The target is the ribosomal silencing factor RsfS from Deferribacterales.

Target sequence: MAEDTLLKDIVQFLDDKKAEHIEIYKIAEKSSLADYLVIATANSNTHANSLADFILHELKGKKIEPQGLDGYRVSKWICIDFGYILLNIMCEDERNYYNLESIWGGCTKIDASQFIEAPQKQN

Starting nanobody, numbered sequentially along the chain: EVQLQESGGGLVQAGGSLRLSCAASGSIAGYLTVGWYRQAPGKQREVVAVIVGSLQIIYVDSVKGRFTISRDNAKNTVYLQMNSLKPEDTAVYYCNVRNSTDDPTDEWGKGTLVTVSS

In silico complex, binder last:
């Protein structure tokens, strides 16, 4: 319940602020780093930091603080540790350079679209 | 700007261990990533292990459980402990740091050869 809520919030916040290519890997079976690894693409360093700012602010309002934060304000790759969720916000060139999807591709992937509410879309 | 020098390579029998060191000429604390890469003859360079900030360590699947990366910022040194070595681990091992800023820069060491015999 709480696990699903935080993951949903993070993914929704990323989508609300126009992050692209949001991937979720269930990594608990293969790593002690976290239960979930989330990767999202930002279009610039400024955009990456704006995503991080928004997510940190919104979750602080819910009394959720990060346990760790790397690359914030200076990097094209920002890592935020929310305990059982490790969030990676990366500019496209850094994401391609490290190709984290190939490293974690053996883990179960969760479809991020199931967490994204599409307002204005009634189809 | 920062210069990197690897050491600790050599010839070892399969099942053996080696510890690689990468000494930096200055502080490496400002780089987001510090890592080890390897290149076998006739192959492309590949990631072996990368420390990302203070939160994340990445290993290629073939070395998970056998290799351990670590760093000592006070000594400006990065280590790769390699256990249970296999002939497939034979390669030149390179140390790298990368700042991942708006104008990203890499610094690479010259490499150290590791040969694992059967």
């Amino acid at each position: 319940m709480a696990e699903d809520t935080l993951l949903k919030d993070i993914v929704q916040f990323l989508d609300d602020k126009k992050a692209e290519h949001i991937e979720i890997y269930k990594i608990a079976e293969k790593s002690s780093l976290a239960d979930y690894l989330v990767i999202a693409t930002a279009n610039s360093n400024t955009h990456a930091n704006s995503l991080a700012d928004f997510i940190l602010h919104e979750l602080k309002g819910k009394k959720i603080e990060p346990q760790g934060l790397d690359g914030y304000r200076v990097s094209k790759w920002i890592c935020i540790d929310f305990g059982y969720i490790l969030l990676n916000i990366m500019c496209e060139d850094e994401r391609n350079y490290y190709n984290l999807e190939s490293i974690w591709g053996g883990c179960t992937k969760i479809d991020a679209s199931q967490f994204i509410e599409a307002p204005q879309k009634q189809n | 700007e920062v210069q990197l020098q690897e050491s600790g390579g050599g010839l070892v029998q399969a099942g053996g261990s080696l510890r690689l060191s990468c000494a930096a000429s200055g502080s490496i604390a400002g780089y987001l990533t510090v890592g080890w890469y390897r290149q076998a003859p006739g192959k492309q360079r590949e990631v072996v292990a990368v420390i990302v900030g203070s939160l994340q360590i990445i290993y290629v699947d073939s070395v998970k459980g056998r290799f351990t990366i670590s760093r000592d910022n006070a000594k400006n040194t990065v280590y790769l402990q390699m256990n249970s070595l296999k002939p497939e681990d034979t390669a030149v091992y390179y140390c790298n740091v990368r700042n991942s800023t708006d104008d990203p820069t890499d610094e690479w060491g010259k490499g150290t050869l590791v040969t694992v015999s059967s």

All structures here are predicted, and every verdict on binding is computed from their interfaces rather than measured.

## Variant 1

The binder's CDR2 takes G to N at position 53 and Q to Y at position 56. The glycine grazes target D70, while the glutamine lies against target L86 and hydrogen-bonds to N88. The pair is predicted to be severely damaging, and the starting design remains the incumbent. No reliable complex emerges, so crowding by either larger side chain is only a guess.

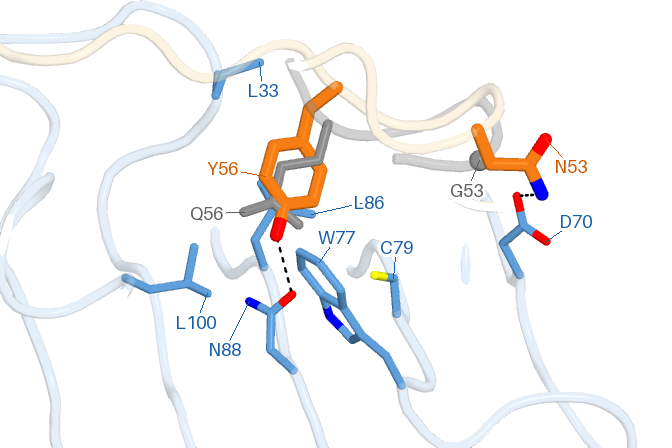
Q to Y at 56 and G to N at 53 near target D70, L86 and N88, with old side chains gray, new ones orange and target residues blue. These views use one predicted model apiece and draw its polar contacts as dashes; the text counts only contacts that most of the models share.

## Variant 2

Next come I to T at position 58 in CDR2 and S to N at position 100 in CDR3. I58 contacts target W77 and I103; S100 hydrogen-bonds to target E94 and, through its backbone, to S75 and K76. This variant ranks far worse and is dropped. Its placement is too uncertain to interpret, though threonine would offer less hydrophobic surface.

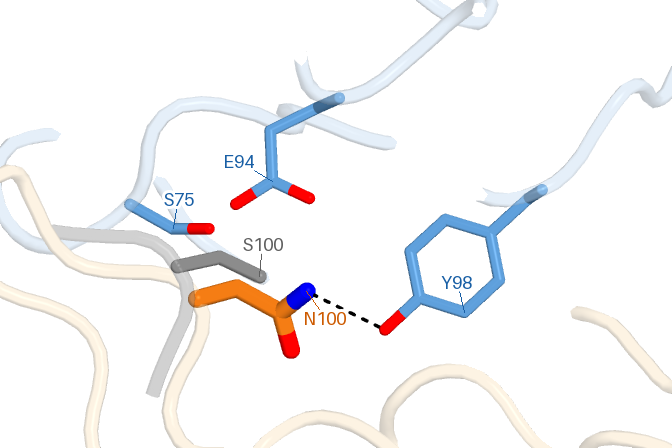
S to N at 100, with target S75, E94 and Y98.

## Variant 3

The mutations are L to I at position 55 and D to E at position 106. Binder L55 rests on target G68, L69, D70, C79 and D81, with a backbone hydrogen bond to D70. In CDR3, D106 hydrogen-bonds to target Y97. The calculation favors the pair, which becomes the incumbent. Both residues keep the same partners, so any gain in fit is too subtle for the contacts to explain.

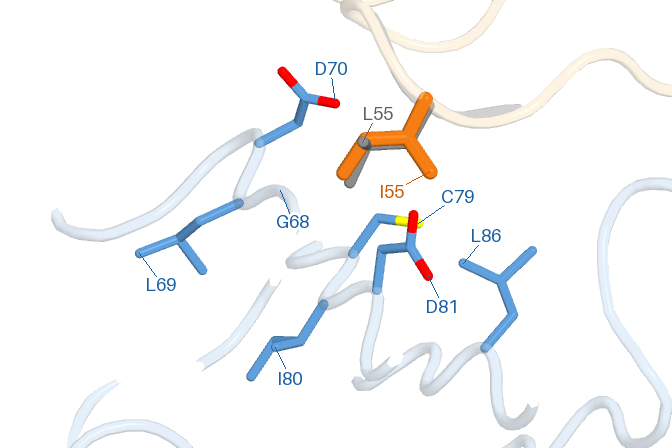
L to I at 55, with target G68, L69, D70, C79 and D81.

## Variant 4

Here we have S to T at position 54 and D to E at position 102. Binder S54 hydrogen-bonds to target D70 through both backbone and hydroxyl; binder D102 touches and hydrogen-bonds to target N45. Together they are predicted to improve binding, and both are kept. T54 preserves the grip on D70, while E102 only brushes target N45, V74 and K76. No new bond accounts for the gain.

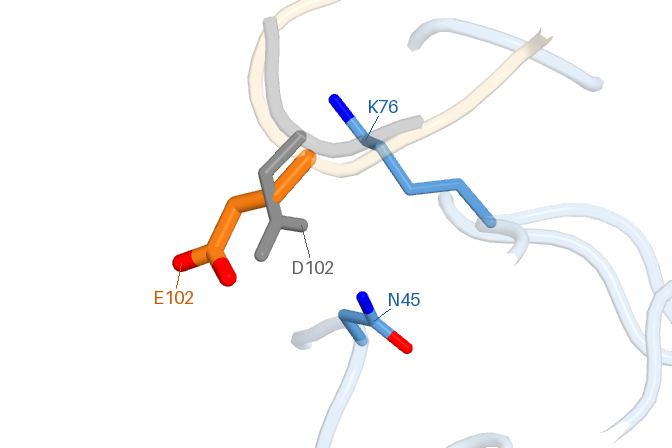
D to E at 102, with target N45 and K76.

## Variant 5

This variant combines V to I at position 52, which sits on target W77, with P to T at position 104, which hardly reaches target E94. It ranks worse, and the incumbent stands. I52 still meets W77, T104 gains a hydrogen bond to target K76, and binder S100 packs against E94. The cost may lie in extra bulk at 52 or in losing proline's restraint on CDR3.

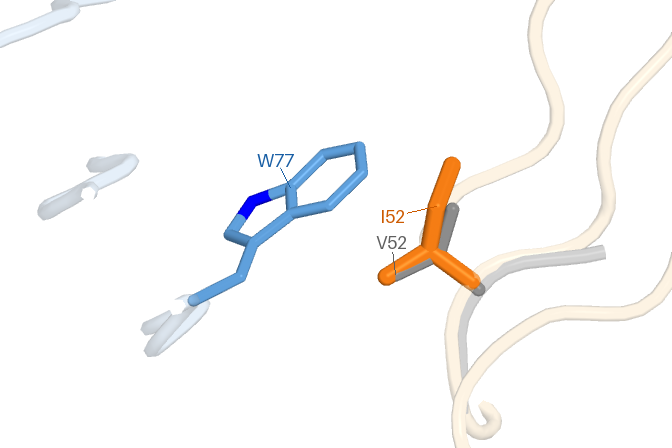
V to I at 52, with target W77.

## Variant 6

The binder receives T to R at position 54, where the hydroxyl bonds to target D70, and E to T at position 102, a peripheral contact. The result is computed to be strongly unfavorable and is discarded. T102 settles against target N45, but R54 keeps only the backbone bond to D70. Despite its opposite charge, arginine forms no salt bridge there, suggesting that a short hydroxyl suits this carboxylate better.

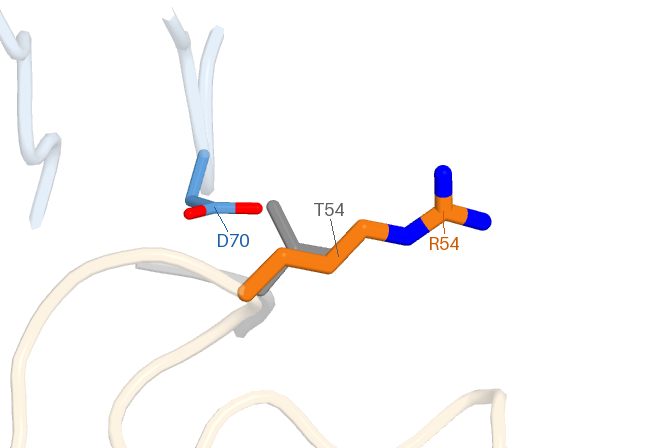
T to R at 54, with target D70.

## Variant 7

In CDR1 we try L to Y at position 32, which contacts target W77, and in CDR2, I to T at position 57, which skims target L33. The pair is predicted to be advantageous and is carried forward. Y32 spreads across target D70, G71, S75 and W77 and hydrogen-bonds to the W77 backbone, while binder V50 picks up target Y98. T57 remains marginal, so tyrosine's broad ring and polar tip are the likelier source, though untested alone.

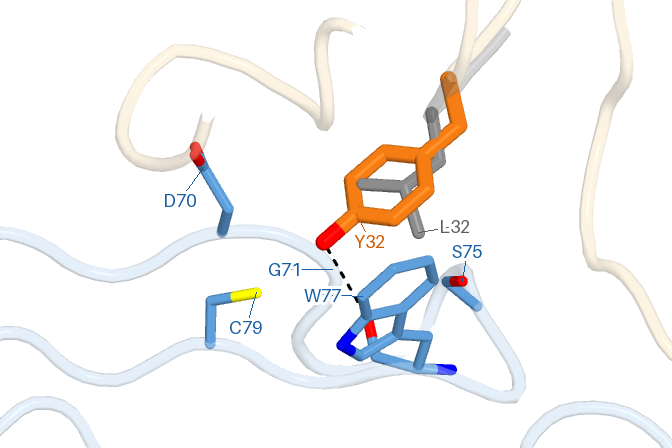
L to Y at 32, with target D70, G71, S75 and W77.

## Variant 8

Two binder neighbors change: G to R at position 53 and T to I at position 54. The glycine just reaches target D70, and the threonine hydrogen-bonds to it. The calculation disfavors this variant, leaving the incumbent in place. R53 leans on D70 and binder K64 bonds to the backbone of target I103, but I54 retains only its backbone bond. Replacing the hydroxyl with hydrocarbon beside a carboxylate plausibly outweighs those additions.

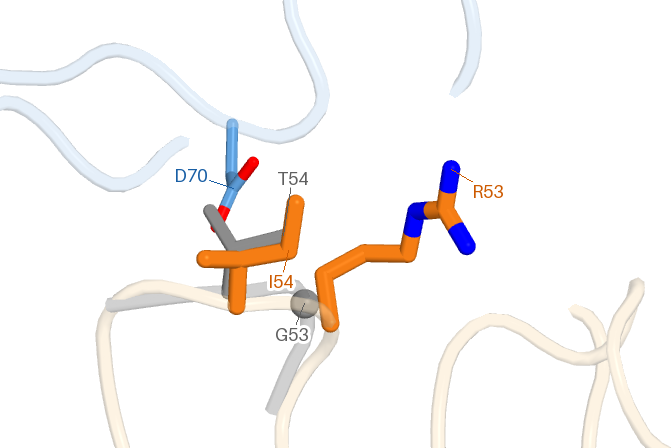
T to I at 54 and G to R at 53, with target D70.

## Variant 9

The mutations are I to L at position 58, now resting on target I103, and R to E at position 98. Binder R98, in CDR3, forms a salt bridge with target E94 and lies against target Y97 and Y98. The pair is predicted to impair binding greatly and is rejected. L58 reaches target W77 and W104 as well as I103. E98 hydrogen-bonds to Y98 but puts a negative charge beside E94, and that repulsion is the probable culprit.

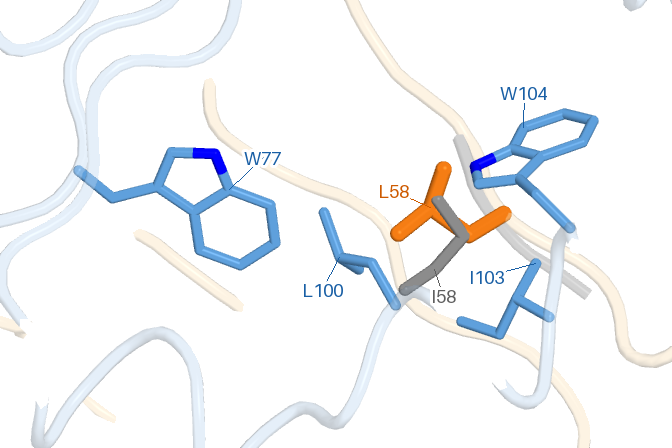
I to L at 58, with target W77, I103 and W104.

## Variant 10

This one pairs G to L at position 53, beside target D70, with R to W at position 98, the partner of target E94. It ranks far below the incumbent and is set aside. There is no trustworthy binding geometry to inspect. Tryptophan cannot make the salt bridge and leucine may crowd CDR2, but the two effects cannot be separated.

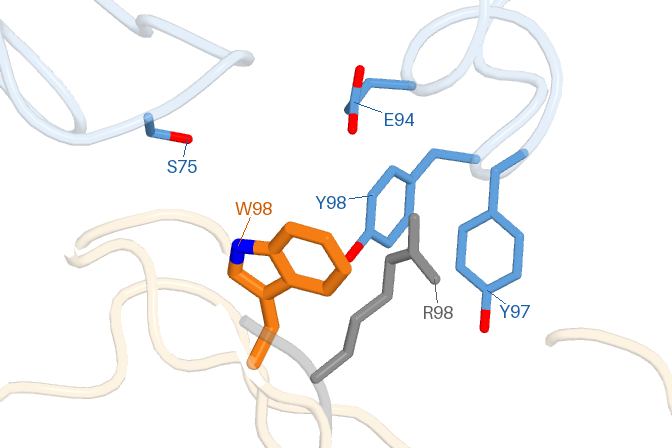
R to W at 98, with target E94, Y97 and Y98.

## Variant 11

T to S at position 54 and E to D at position 102 restore the binder's original residues. T54 holds target D70, and E102 lightly touches target N45 and K76. The reversal is predicted to be tolerated, with no real change, so the incumbent stays. S54 makes both D70 bonds and D102 regains its bond to N45. Either small hydroxyl seems adequate at 54, and variant 4's advantage is not evident in this background.

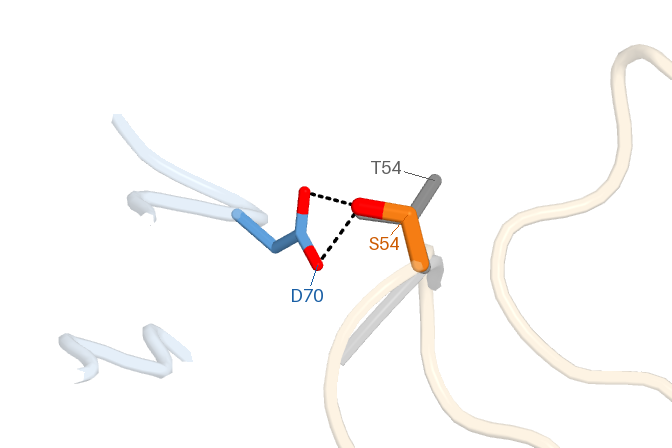
T to S at 54, with target D70.

## Variant 12

CDR3 takes S to H at position 100 and E to D at position 106. Binder S100 bonds to target E94 and the K76 backbone, and E106 to target Y97. This ranks level with the incumbent and is not adopted. H100 keeps those bonds and adds target S75, W77 and Y98, and the binder's framework gains contacts. However, the shorter D106 loses its Y97 bond, and binder T33 and R98 loosen on target Y98. Gains and losses may cancel.

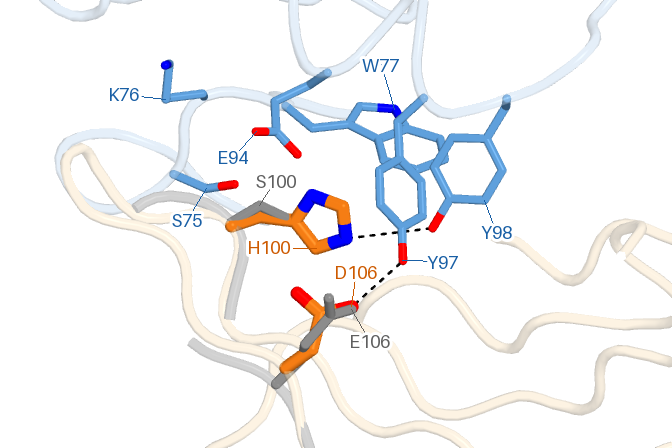
S to H at 100 and E to D at 106, with target K76, W77, E94, Y97 and Y98.

## Variant 13

We now test T to S at position 57, at the fringe near target L33, and R to H at position 98, which pairs with target E94. The combination is computed to be unfavorable and is not retained. S57 stays marginal. H98 hydrogen-bonds to target Y98 but gives up the salt bridge and the packing on both tyrosines, probably because histidine is shorter and largely uncharged.

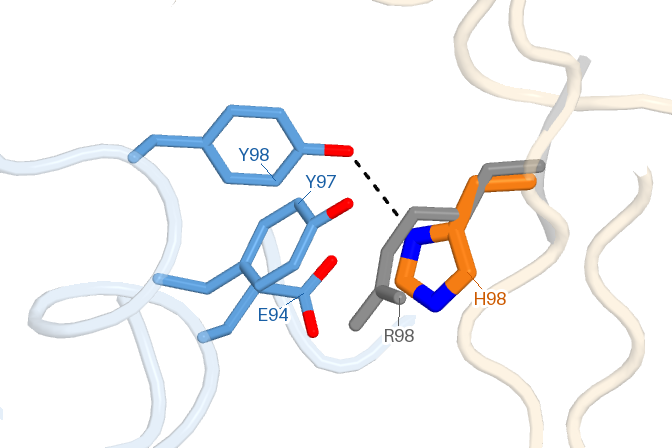
R to H at 98, with target E94, Y97 and Y98.

## Variant 14

T to P at position 33 in CDR1 accompanies V to I at position 52. Both original residues touch target W77, and T33 also contacts and hydrogen-bonds to target Y98. The calculation strongly disfavors the pair, and the incumbent holds. I52 stays on W77, but P33 retains only packing against Y98, and binder Y32 lets go of target D70, G71 and S75. Proline may reshape CDR1 as well as removing a hydroxyl.

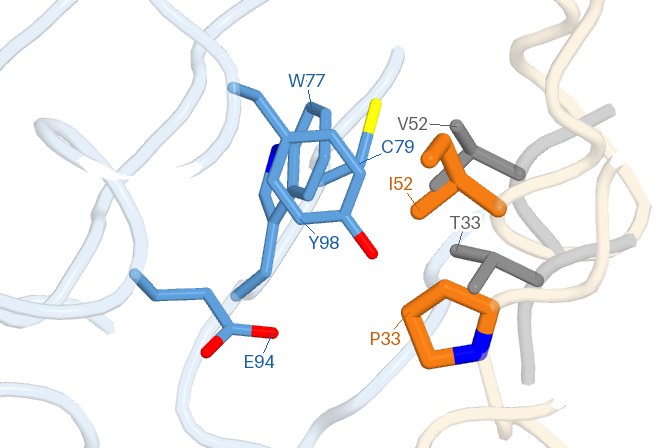
T to P at 33 and V to I at 52, with target W77 and Y98.

## Variant 15

The binder gets Y to W at position 32 and V to F at position 52. Both old side chains lie on target W77, and Y32 also bonds to its backbone and covers D70, G71 and S75. These mutations are predicted to be highly damaging and are abandoned. F52 contacts target W77 and C79, while W32 touches just D70 and V74, losing the hydrogen bond. Two enlarged rings may not fit around W77 together.

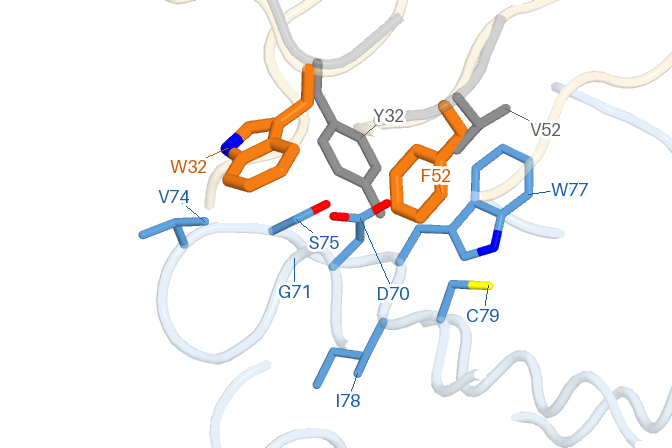
Y to W at 32 and V to F at 52, with target D70, V74, W77 and C79.

## Variant 16

In CDR3, N to V at position 99 replaces a residue with no consistent target contact, and T to G at position 101 replaces one that grazes target V74 and K76. The variant ranks better and becomes the incumbent. Both new residues touch the target only lightly. In the binder's framework, however, V47 meets target Y98, and V60 and D61 engage target S102. Binder R98 leaves Y98, and S100 loses its backbone bond to target K76. A loop adjustment may reseat the nanobody, although similar framework contacts brought no net gain in variant 12.

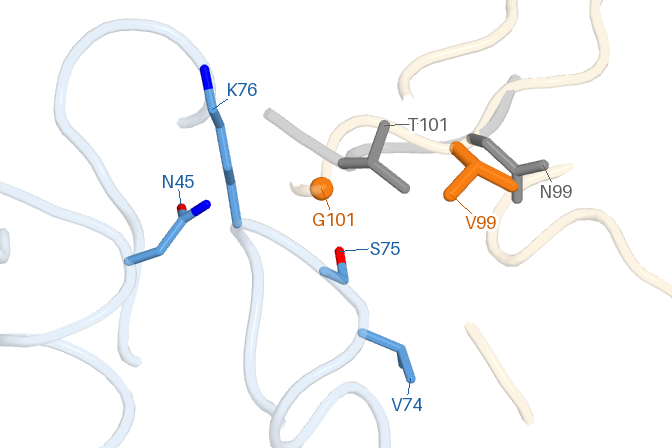
T to G at 101 and N to V at 99, with target N45, V74, S75 and K76.

## What the target wants

Variant 16 is the best overall: EVQLQESGGGLVQAGGSLRLSCAASGSIAGYYTVGWYRQAPGKQREVVAVIVGTIQTIYVDSVKGRFTISRDNAKNTVYLQMNSLKPEDTAVYYCNVRVSGEDPTEEWGKGTLVTVSS

It carries the mutations of variants 3, 4, 7 and 16, ranks far better than the start, and has a confidently predicted interface.

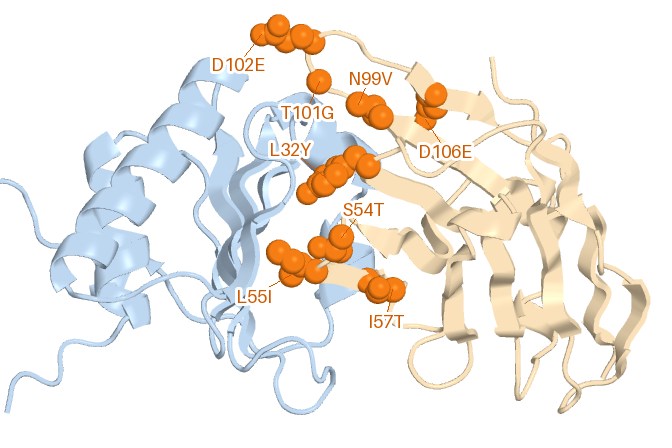
The final complex, with the target pale blue, the binder pale orange and side chains that differ from the start as orange spheres.

Because mutations came in pairs, preferences at single positions are inferences. Around target D70 and W77, the predictions favor tyrosine at binder position 32, a compact valine at 52, and serine or threonine at 54. An aliphatic side chain at binder 55 covers target G68 to D70 and C79, Q56 bonds to target N88, and I58 meets target I103.

Near target E94, Y97 and Y98, they favor arginine at binder 98 for the salt bridge, with hydrogen-bonding side chains at 33, 100 and 106. Valine at 99 and glycine at 101 are favored together despite little direct contact. The binder's framework extends the interface, with Y37 on target Y97, V47 on Y98, and D61 in a salt bridge with K30.

The calculations argue against removing the hydroxyl at binder 54, proline at 33, and replacing R98, particularly with an acid. Every variant that enlarges V52 or G53, or replaces I58, also ranks worse. Extra contacts appear to be poor compensation when an established polar interaction is lost.